Changing a minibinder against a PPOX class F420-dependent oxidoreductase

The target was a PPOX class F420-dependent oxidoreductase from Chloroflexota.

Target sequence: MRLEIFDGHQYLNLETFRKDGRGVKTPVWFVREGDALYVWTQADSGKVKRIRRSGRVRIAPSDARGNPLGEWLEARAQIQATPEAIRHVQGLMAAKYGLLFHGFRLLGKLRRVRYVTLRLTLPGEDAQPSP

Starting binder: QNLLEHLDPTAIILIIIAIIIVILYKSGKISKETAQELIDIVYFMMRQLYDAADFESAINGDGDDDDDDDDDDDNKENKIVASFMLTLFKLLEQ

Here is the predicted structure of the unmutated complex.
């Protein structure tokens, strides 16, 4: 799978789509685990509202400002909002981002933010991958 | 005080942190590169805690009307925060 292009990057730019098809690009933190990327984000953010309507997204590795540092890939986003899923991703985020993640969590507590996670996967082509 | 009453505490904290970074740069305590990296992190955190679509619209001046109400309802605070951060980026340049 091509998710290895995200290894070594701190950010990805996540493109979600409005009703009229226009893309909205937002840089996010992410963690790769297995064949998926996980994002931890506000439940009532614009990106989550758009994903509830359609799980189609595009993703690219990026810098903090969202400038792409690699190719854009078509992907699927699945919202995972169980407490177990959220705690798991929080642990992965804490391991990757350290004190910045803990500081960001504190700021979210001040805003009384409710979080969900997004599981991002690459849709397979119609053919099986070759060894 | 009145400006602070229009922003939530998280935005105030991030703005204060950004101001401190600029002061440290202008007083020679950190390099421009270090200041820019720290400001980029603050900017990222603001975008994550506020609607990123509105943040990009405020920065670029693209005020397109949109039938999707979900994207535009909380944009006043996002525009104020975005304008302040743009000002800080300009100050960091000179």
């Amino acid at each position: 799978m091509r998710l290895e292009i995200f290894d070594g990057h701190q950010y990805l730019n996540l493109e979600t789509f409005r009703k009229d098809g226009r893309g909205v690009k937002t840089p996010v933190w992410f963690v790769r685990e297995g064949d998926a990327l996980y994002v931890w984000t506000q439940a009532d953010s614009g990106k989550v509202k758009r994903i509830r309507r359609s799980g189609r997204v595009r993703i690219a590795p990026s810098d903090a400002r969202g400038n792409p540092l690699g190719e854009w890939l078509e992907a699927r986003a699945q919202i995972q909002a169980t407490p177990e899923a959220i705690r798991h991703v929080q642990g992965l985020m804490a391991a990757k981002y350290g004190l910045l993640f803990h500081g960001f969590r504190l700021l979210g507590k001040l805003r009384r933010v409710r979080y969900v996670t997004l599981r991002l996967t690459l849709p397979g082509e119609d053919a099986q991958p070759s060894p | 005080q009145n400006l602070l009453e229009h922003l939530d505490p998280t935005a105030i904290i991030l703005i204060i942190i950004a101001i401190i970074i600029v002061i440290l740069y202008k007083s020679g305590k950190i390099s421009k590169e270090t200041a820019q990296e720290l400001i980029d992190i603050v900017y990222f955190m603001m975008r994550q805690l506020y609607d990123a679509a509105d943040f990009e619209s405020a920065i670029n001046g693209d005020g397109d009307d949109d039938d999707d109400d979900d994207d535009d309802d909380d944009n006043k605070e996002n525009k104020i925060v975005a304008s302040f951060m743009l000002t800080l980026f300009k100050l960091l340049e000179q």

Every structure and binding outcome here was computed, not measured.

The first design, with Q48H, E56K and D68G, ranked lower than the starting binder. Histidine at 48 still touched target Phe104 but lost the glutamine's hydrogen bond to the backbone of target Pro27. Glycine at 68 gave up a salt bridge to target Arg53, so either loss may have mattered.

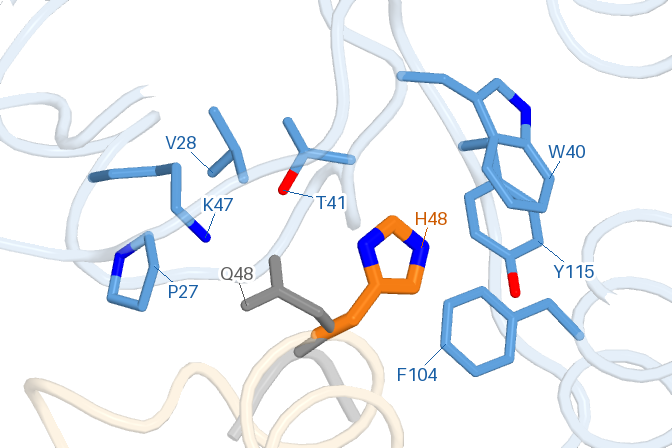
Q48H, with the old side chain in gray, the new in orange, and target residues including Pro27, Trp40 and Phe104 in blue. In every panel, a dashed line is a polar contact in that particular model; only those that persist from model to model count as bonds in the text.

T10A, Y43E and D64P left the ranking about level, and the starting binder remained the current lead. Alanine at 10 lost a hydrogen bond to the backbone of target Leu107 but still lay against that residue, suggesting the hydroxyl was dispensable. Glutamate at 43 only grazed target Arg65, where the tyrosine had rested.

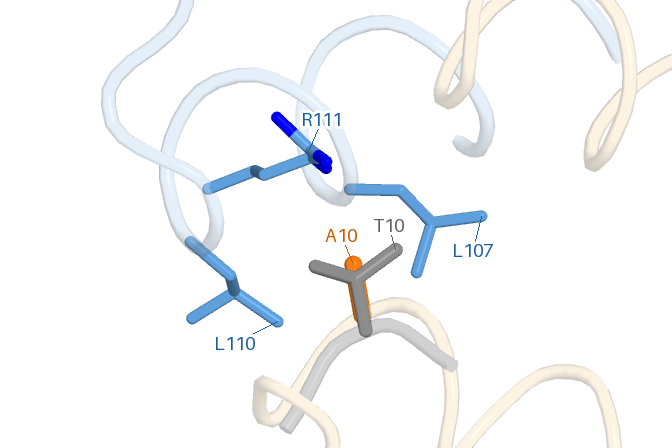
T10A beside target Leu107, Leu110 and Arg111.

With L14N, D40N and Y50I, the design came out behind in the prediction. The binder shifted, losing contact from position 14 to target Leu107 and from position 50 to target Arg111. Neutral asparagine at 40 also reduced a salt bridge with target Arg65 to a hydrogen bond.

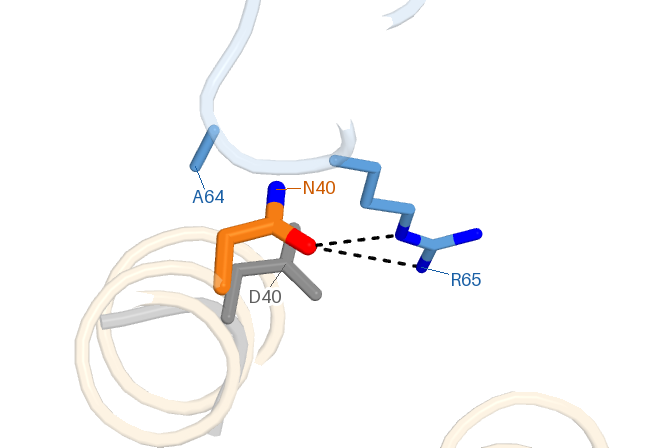
D40N with target Ala64 and Arg65.

A design carrying L14I, L49Y and Y50D was predicted to bind more weakly. Binder Leu49 had nestled against target Phe104, Leu107 and Arg111, whereas tyrosine, perhaps too bulky, met only target Gln42. Both backbone hydrogen bonds from 49 disappeared, as did binder Tyr50's hold on target Arg111.

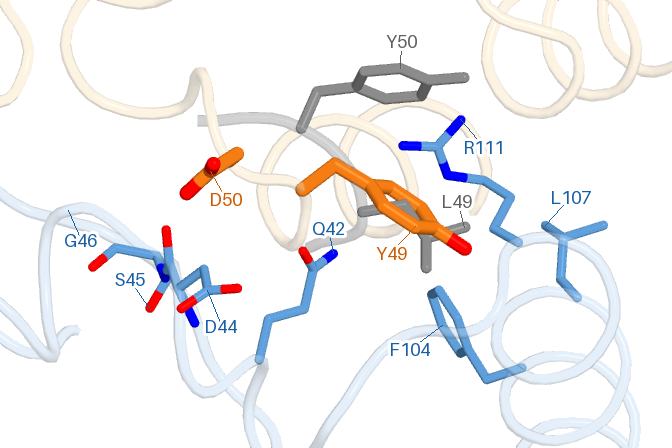
L49Y and Y50D among target Gln42, Phe104, Leu107 and Arg111.

The combination of L49D, D51N and D70E ranked lower. Aspartate at 49 formed a salt bridge with target Arg111, but the leucine's hydrophobic contacts vanished and binder Tyr50 let go of that arginine. A charge pair apparently could not replace the nonpolar fit.

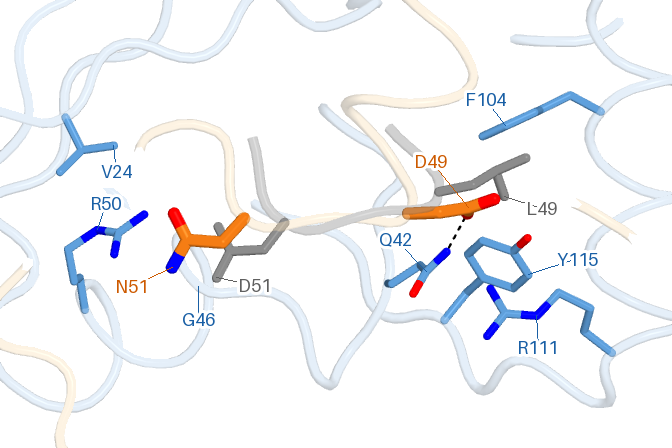
L49D and D51N near target Gly46, Arg50, Phe104 and Arg111.

L14E, R47Q and L49I gave what was expected to be a weaker binder. Glutamine at 47 lost the longer arginine's hydrogen bonds to the target backbone at Lys25 and Arg65. Isoleucine at 49 kept only target Arg111 as a partner, hinting that shape mattered there as well as hydrophobicity.

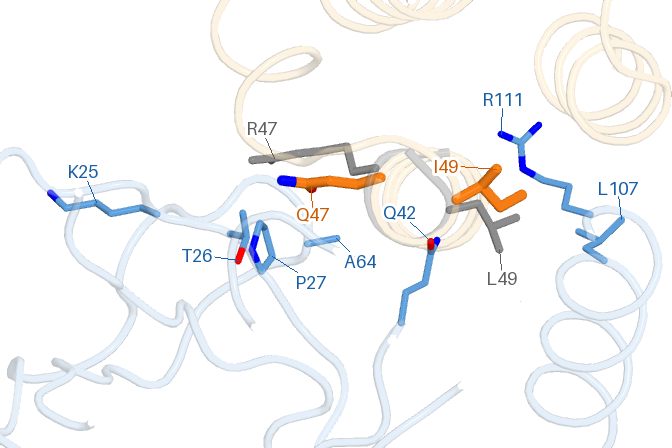
L49I and R47Q with target Lys25, Pro27, Leu107 and Arg111.

A design carrying T10A, I39L and F89Y ranked higher and became the current lead. Alanine at 10 stayed against target Leu107 and Arg111, position 39 made no lasting contact, and tyrosine at 89 eased away from target Arg65. Binder Asp51 gained a salt bridge to target Lys47, but other interactions were lost, so the contacts did not clearly explain the gain.

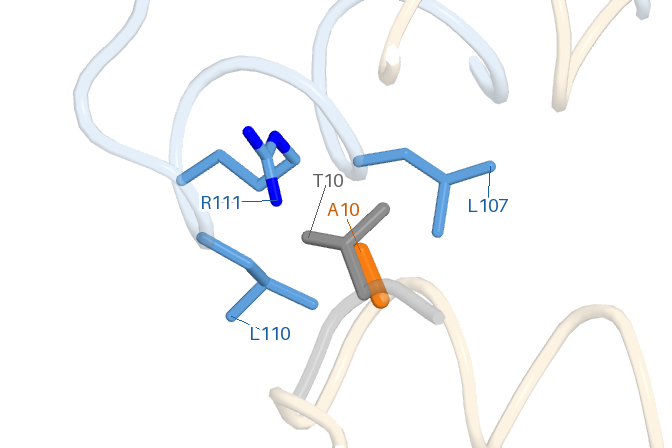
T10A and the target's Leu107, Leu110 and Arg111.

D51G, A58V and D70L made little difference to the prediction and were not kept. Glycine at 51 dropped the aspartate's contacts with target Ser45, Gly46 and Lys47, which suggested that the recently gained salt bridge contributed little.

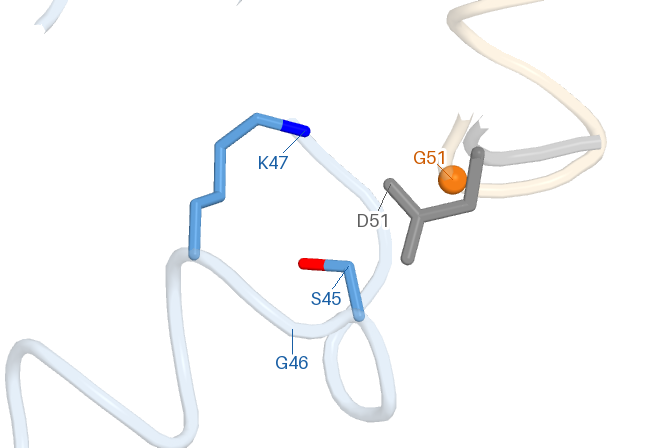
D51G beside target Ser45, Gly46 and Lys47.

With I41V, F44L and Y50M, the design was far less likely to bind, by the model. It could not be placed reliably on the target. In the current lead, binder Phe44 lay against target Tyr11, Pro27, Val28 and Trp29, and losing its ring from that hydrophobic patch was one plausible cause.

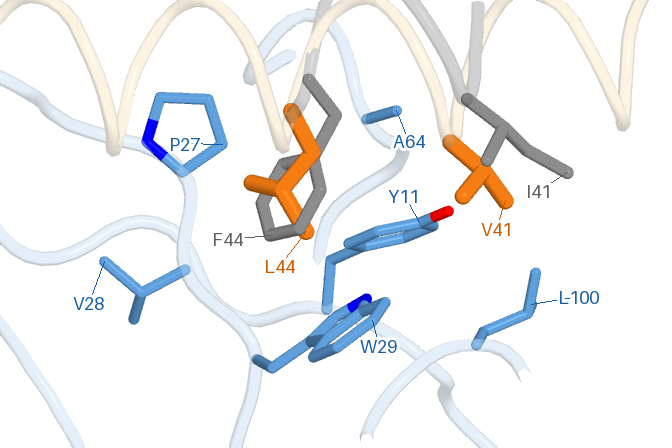
F44L and I41V with target Tyr11, Pro27, Trp29 and Leu100.

I17V, Q48N and A53L together came out ahead in the prediction and were carried forward. Asparagine at 48 preserved the glutamine's interactions with target Pro27, Gln42 and Phe104, perhaps with less flexibility to give up on binding. Positions 17 and 53 had little or no target contact, but binder Phe55 settled onto target Arg65. No single change could be credited.

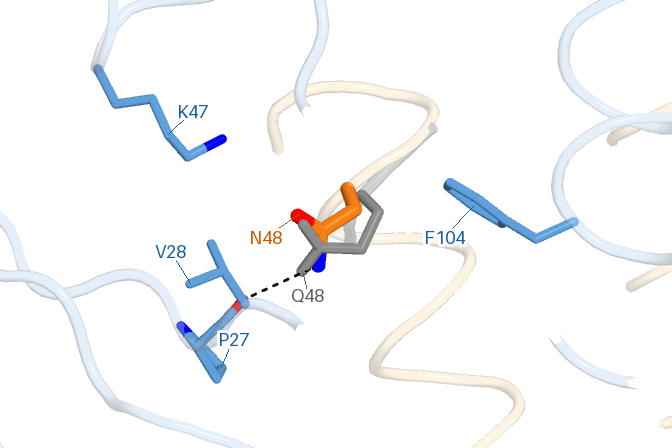
Q48N among target Pro27, Val28, Lys47 and Phe104.

The next design, with A10V, L14Y and N48G, ranked far lower than the current lead. No dependable bound structure emerged. Glycine removed the amide that had bonded to target Pro27 and may have loosened the binder's second helix, while larger residues at 10 and 14 may have crowded target Leu107.

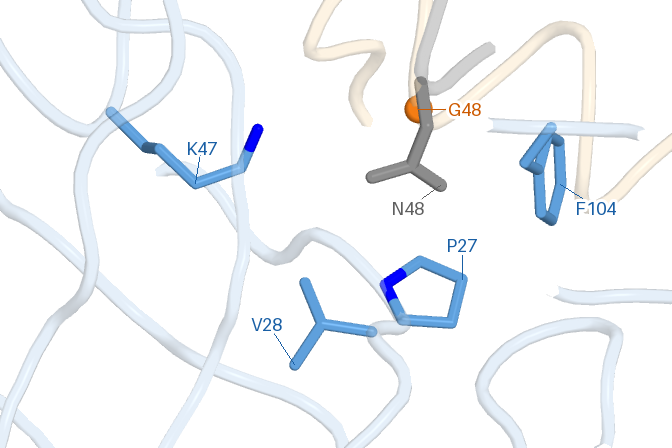
N48G near target Pro27, Val28 and Phe104.

After F44M, D51A and F55W, the design was predicted to bind much more weakly. Methionine at 44 reached most of the hydrophobic patch but missed target Trp29, possibly because a flexible chain covers it less well than a flat ring. The binder shifted, tryptophan at 55 left target Arg65, and binder Asn48 lost its bond to target Pro27.

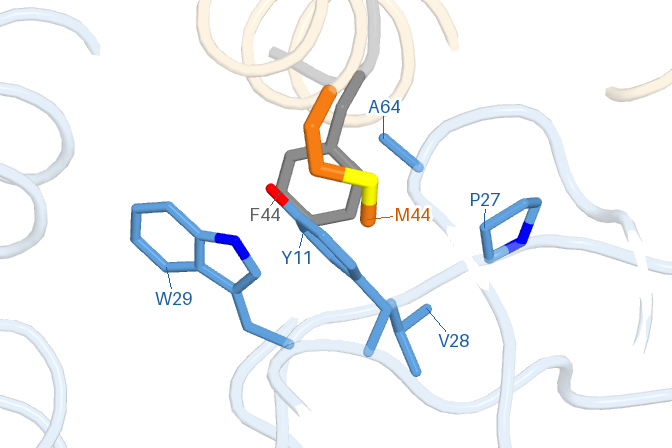
F44M with target Tyr11, Pro27, Val28 and Trp29.

L38K, D64P and D71T produced a near tie, leaving the current lead in place. Proline at 64 gave up a salt bridge to target Arg18, another charge pair from a binder loop that seemed expendable. Positions 38 and 71 had no stable target contact before or after.

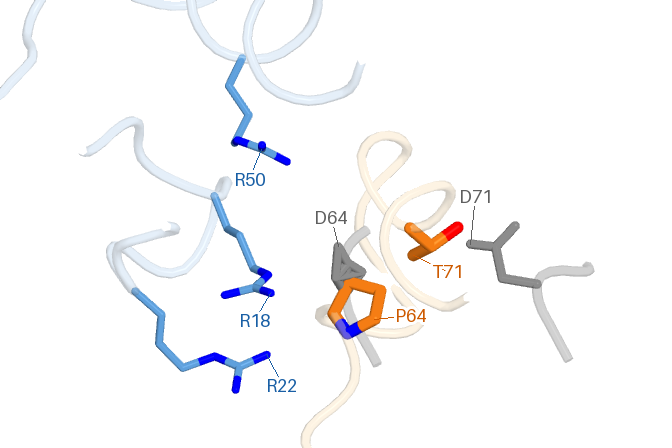
D64P and D71T near target Arg18, Arg22 and Arg50.

A design with A10K, F44P and D51A was expected to be a far weaker binder. Its position on the target was uncertain. Proline removed the ring at 44 and probably disturbed the helix, since it cannot donate a backbone hydrogen bond. Lysine at 10 may also have been repelled by target Arg111.

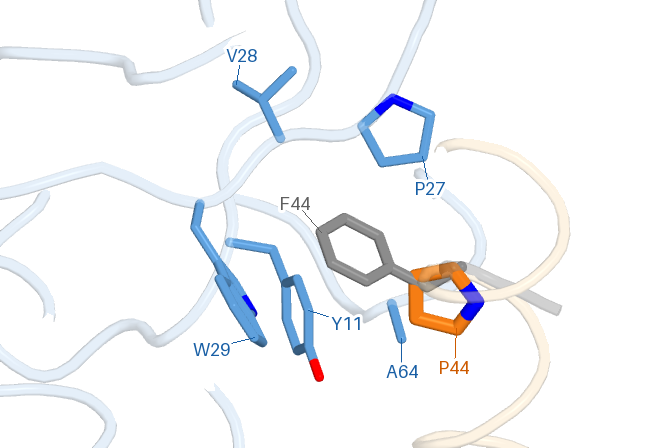
F44P laid onto the earlier design's pose, beside target Tyr11, Pro27 and Trp29.

R47H, N48Y and D64N put the design far behind in the prediction. The rings at 47 and 48 still touched the target, but the hydrogen bonds to its Lys25, Pro27 and Gln42 were gone and the binder had moved. Those bonds probably mattered more than the salt bridge lost at 64, whose removal had been tolerated before.

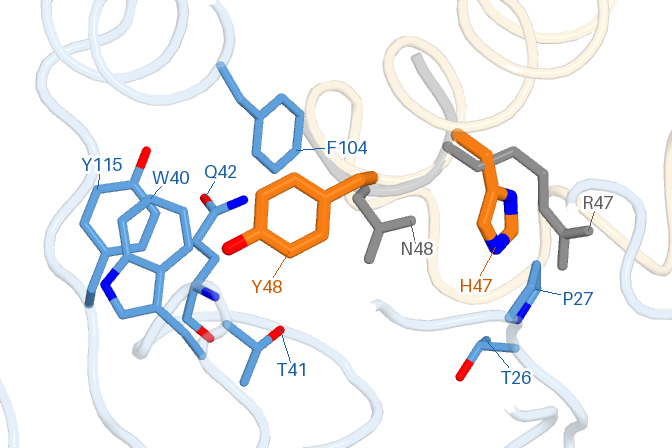
N48Y and R47H among target Pro27, Thr41, Gln42 and Phe104.

D8E, L14I and F44L made binding much less likely, by the model. Although each change was chemically conservative, no trustworthy complex resulted. Binder Asp8 had paired with target Arg111, and binder Leu14 had touched target Leu107. Still, every design replacing binder Phe44 had fallen sharply, pointing to that ring without isolating it.

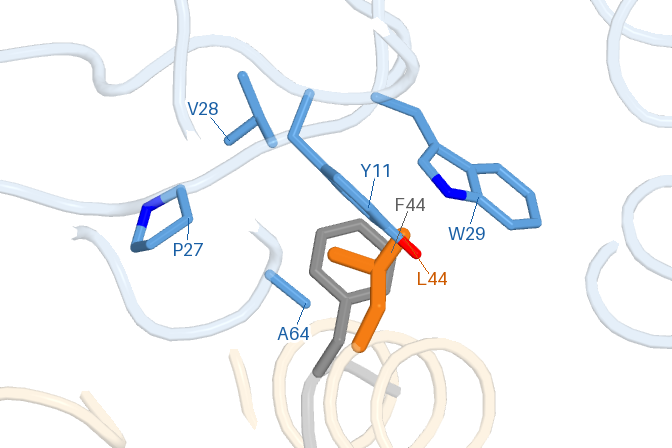
F44L beside target Tyr11, Pro27, Val28 and Trp29.

With M46F, G63Y and D64P, the design was predicted to bind more tightly and became the current lead. Neither new aromatic residue held a target contact, and proline at 64 leaned on target Arg18 without a salt bridge. Binder Tyr50 regained its hydrogen bond to target Arg111, which may have helped, but the contacts explained little else.

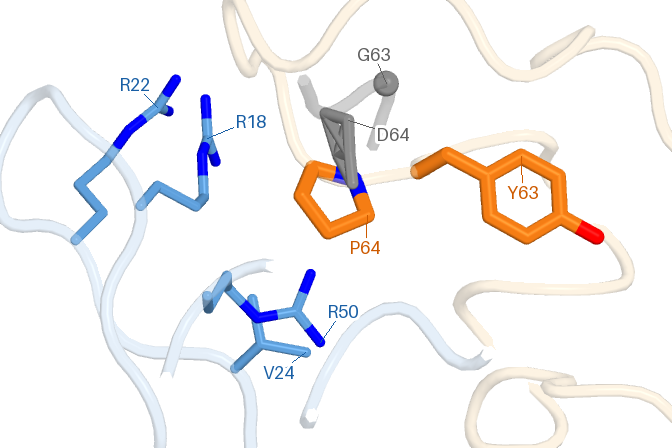
D64P and G63Y with target Arg18, Arg22, Val24 and Arg50.

That design was the best overall and ranked far higher than the start, with a confidently predicted interface. It carried T10A, I17V, I39L, M46F, Q48N, A53L, G63Y, D64P and F89Y.

Final binder: QNLLEHLDPAAIILIIVAIIIVILYKSGKISKETAQELLDIVYFMFRNLYDALDFESAINGDYPDDDDDDDDDDNKENKIVASFMLTLYKLLEQ

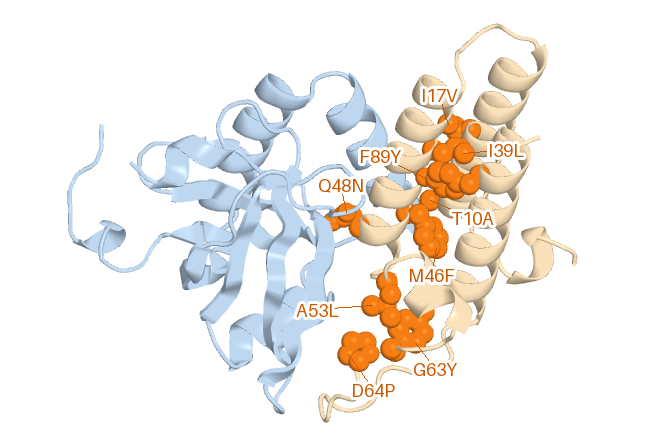
The whole final complex, with the target in pale blue, the binder in pale orange and side chains that differ from the start as orange spheres.

Against this target, the predictions favored an interface carried by the binder's second helix. They favored phenylalanine at 44 over the target's Tyr11, Pro27, Val28 and Trp29, and leucine at 49 against its Phe104 and Leu107. Between these hydrophobic anchors, arginine at 47 and an amide at 48 suited the target's exposed backbone. Aspartate at 40 and tyrosine at 50 engaged target Arg65 and Arg111, respectively, while a small residue at 10 and leucine at 14 covered target Leu107 from the first helix.

Because changes came in groups, these preferences were inferences. Designs ranked lower when they replaced binder Phe44 or Leu49, even with other hydrophobic residues, shortened binder Arg47, or put a ring or glycine at 48. Salt bridges from binder loop positions 51 and 64, by contrast, could be given up at little predicted cost.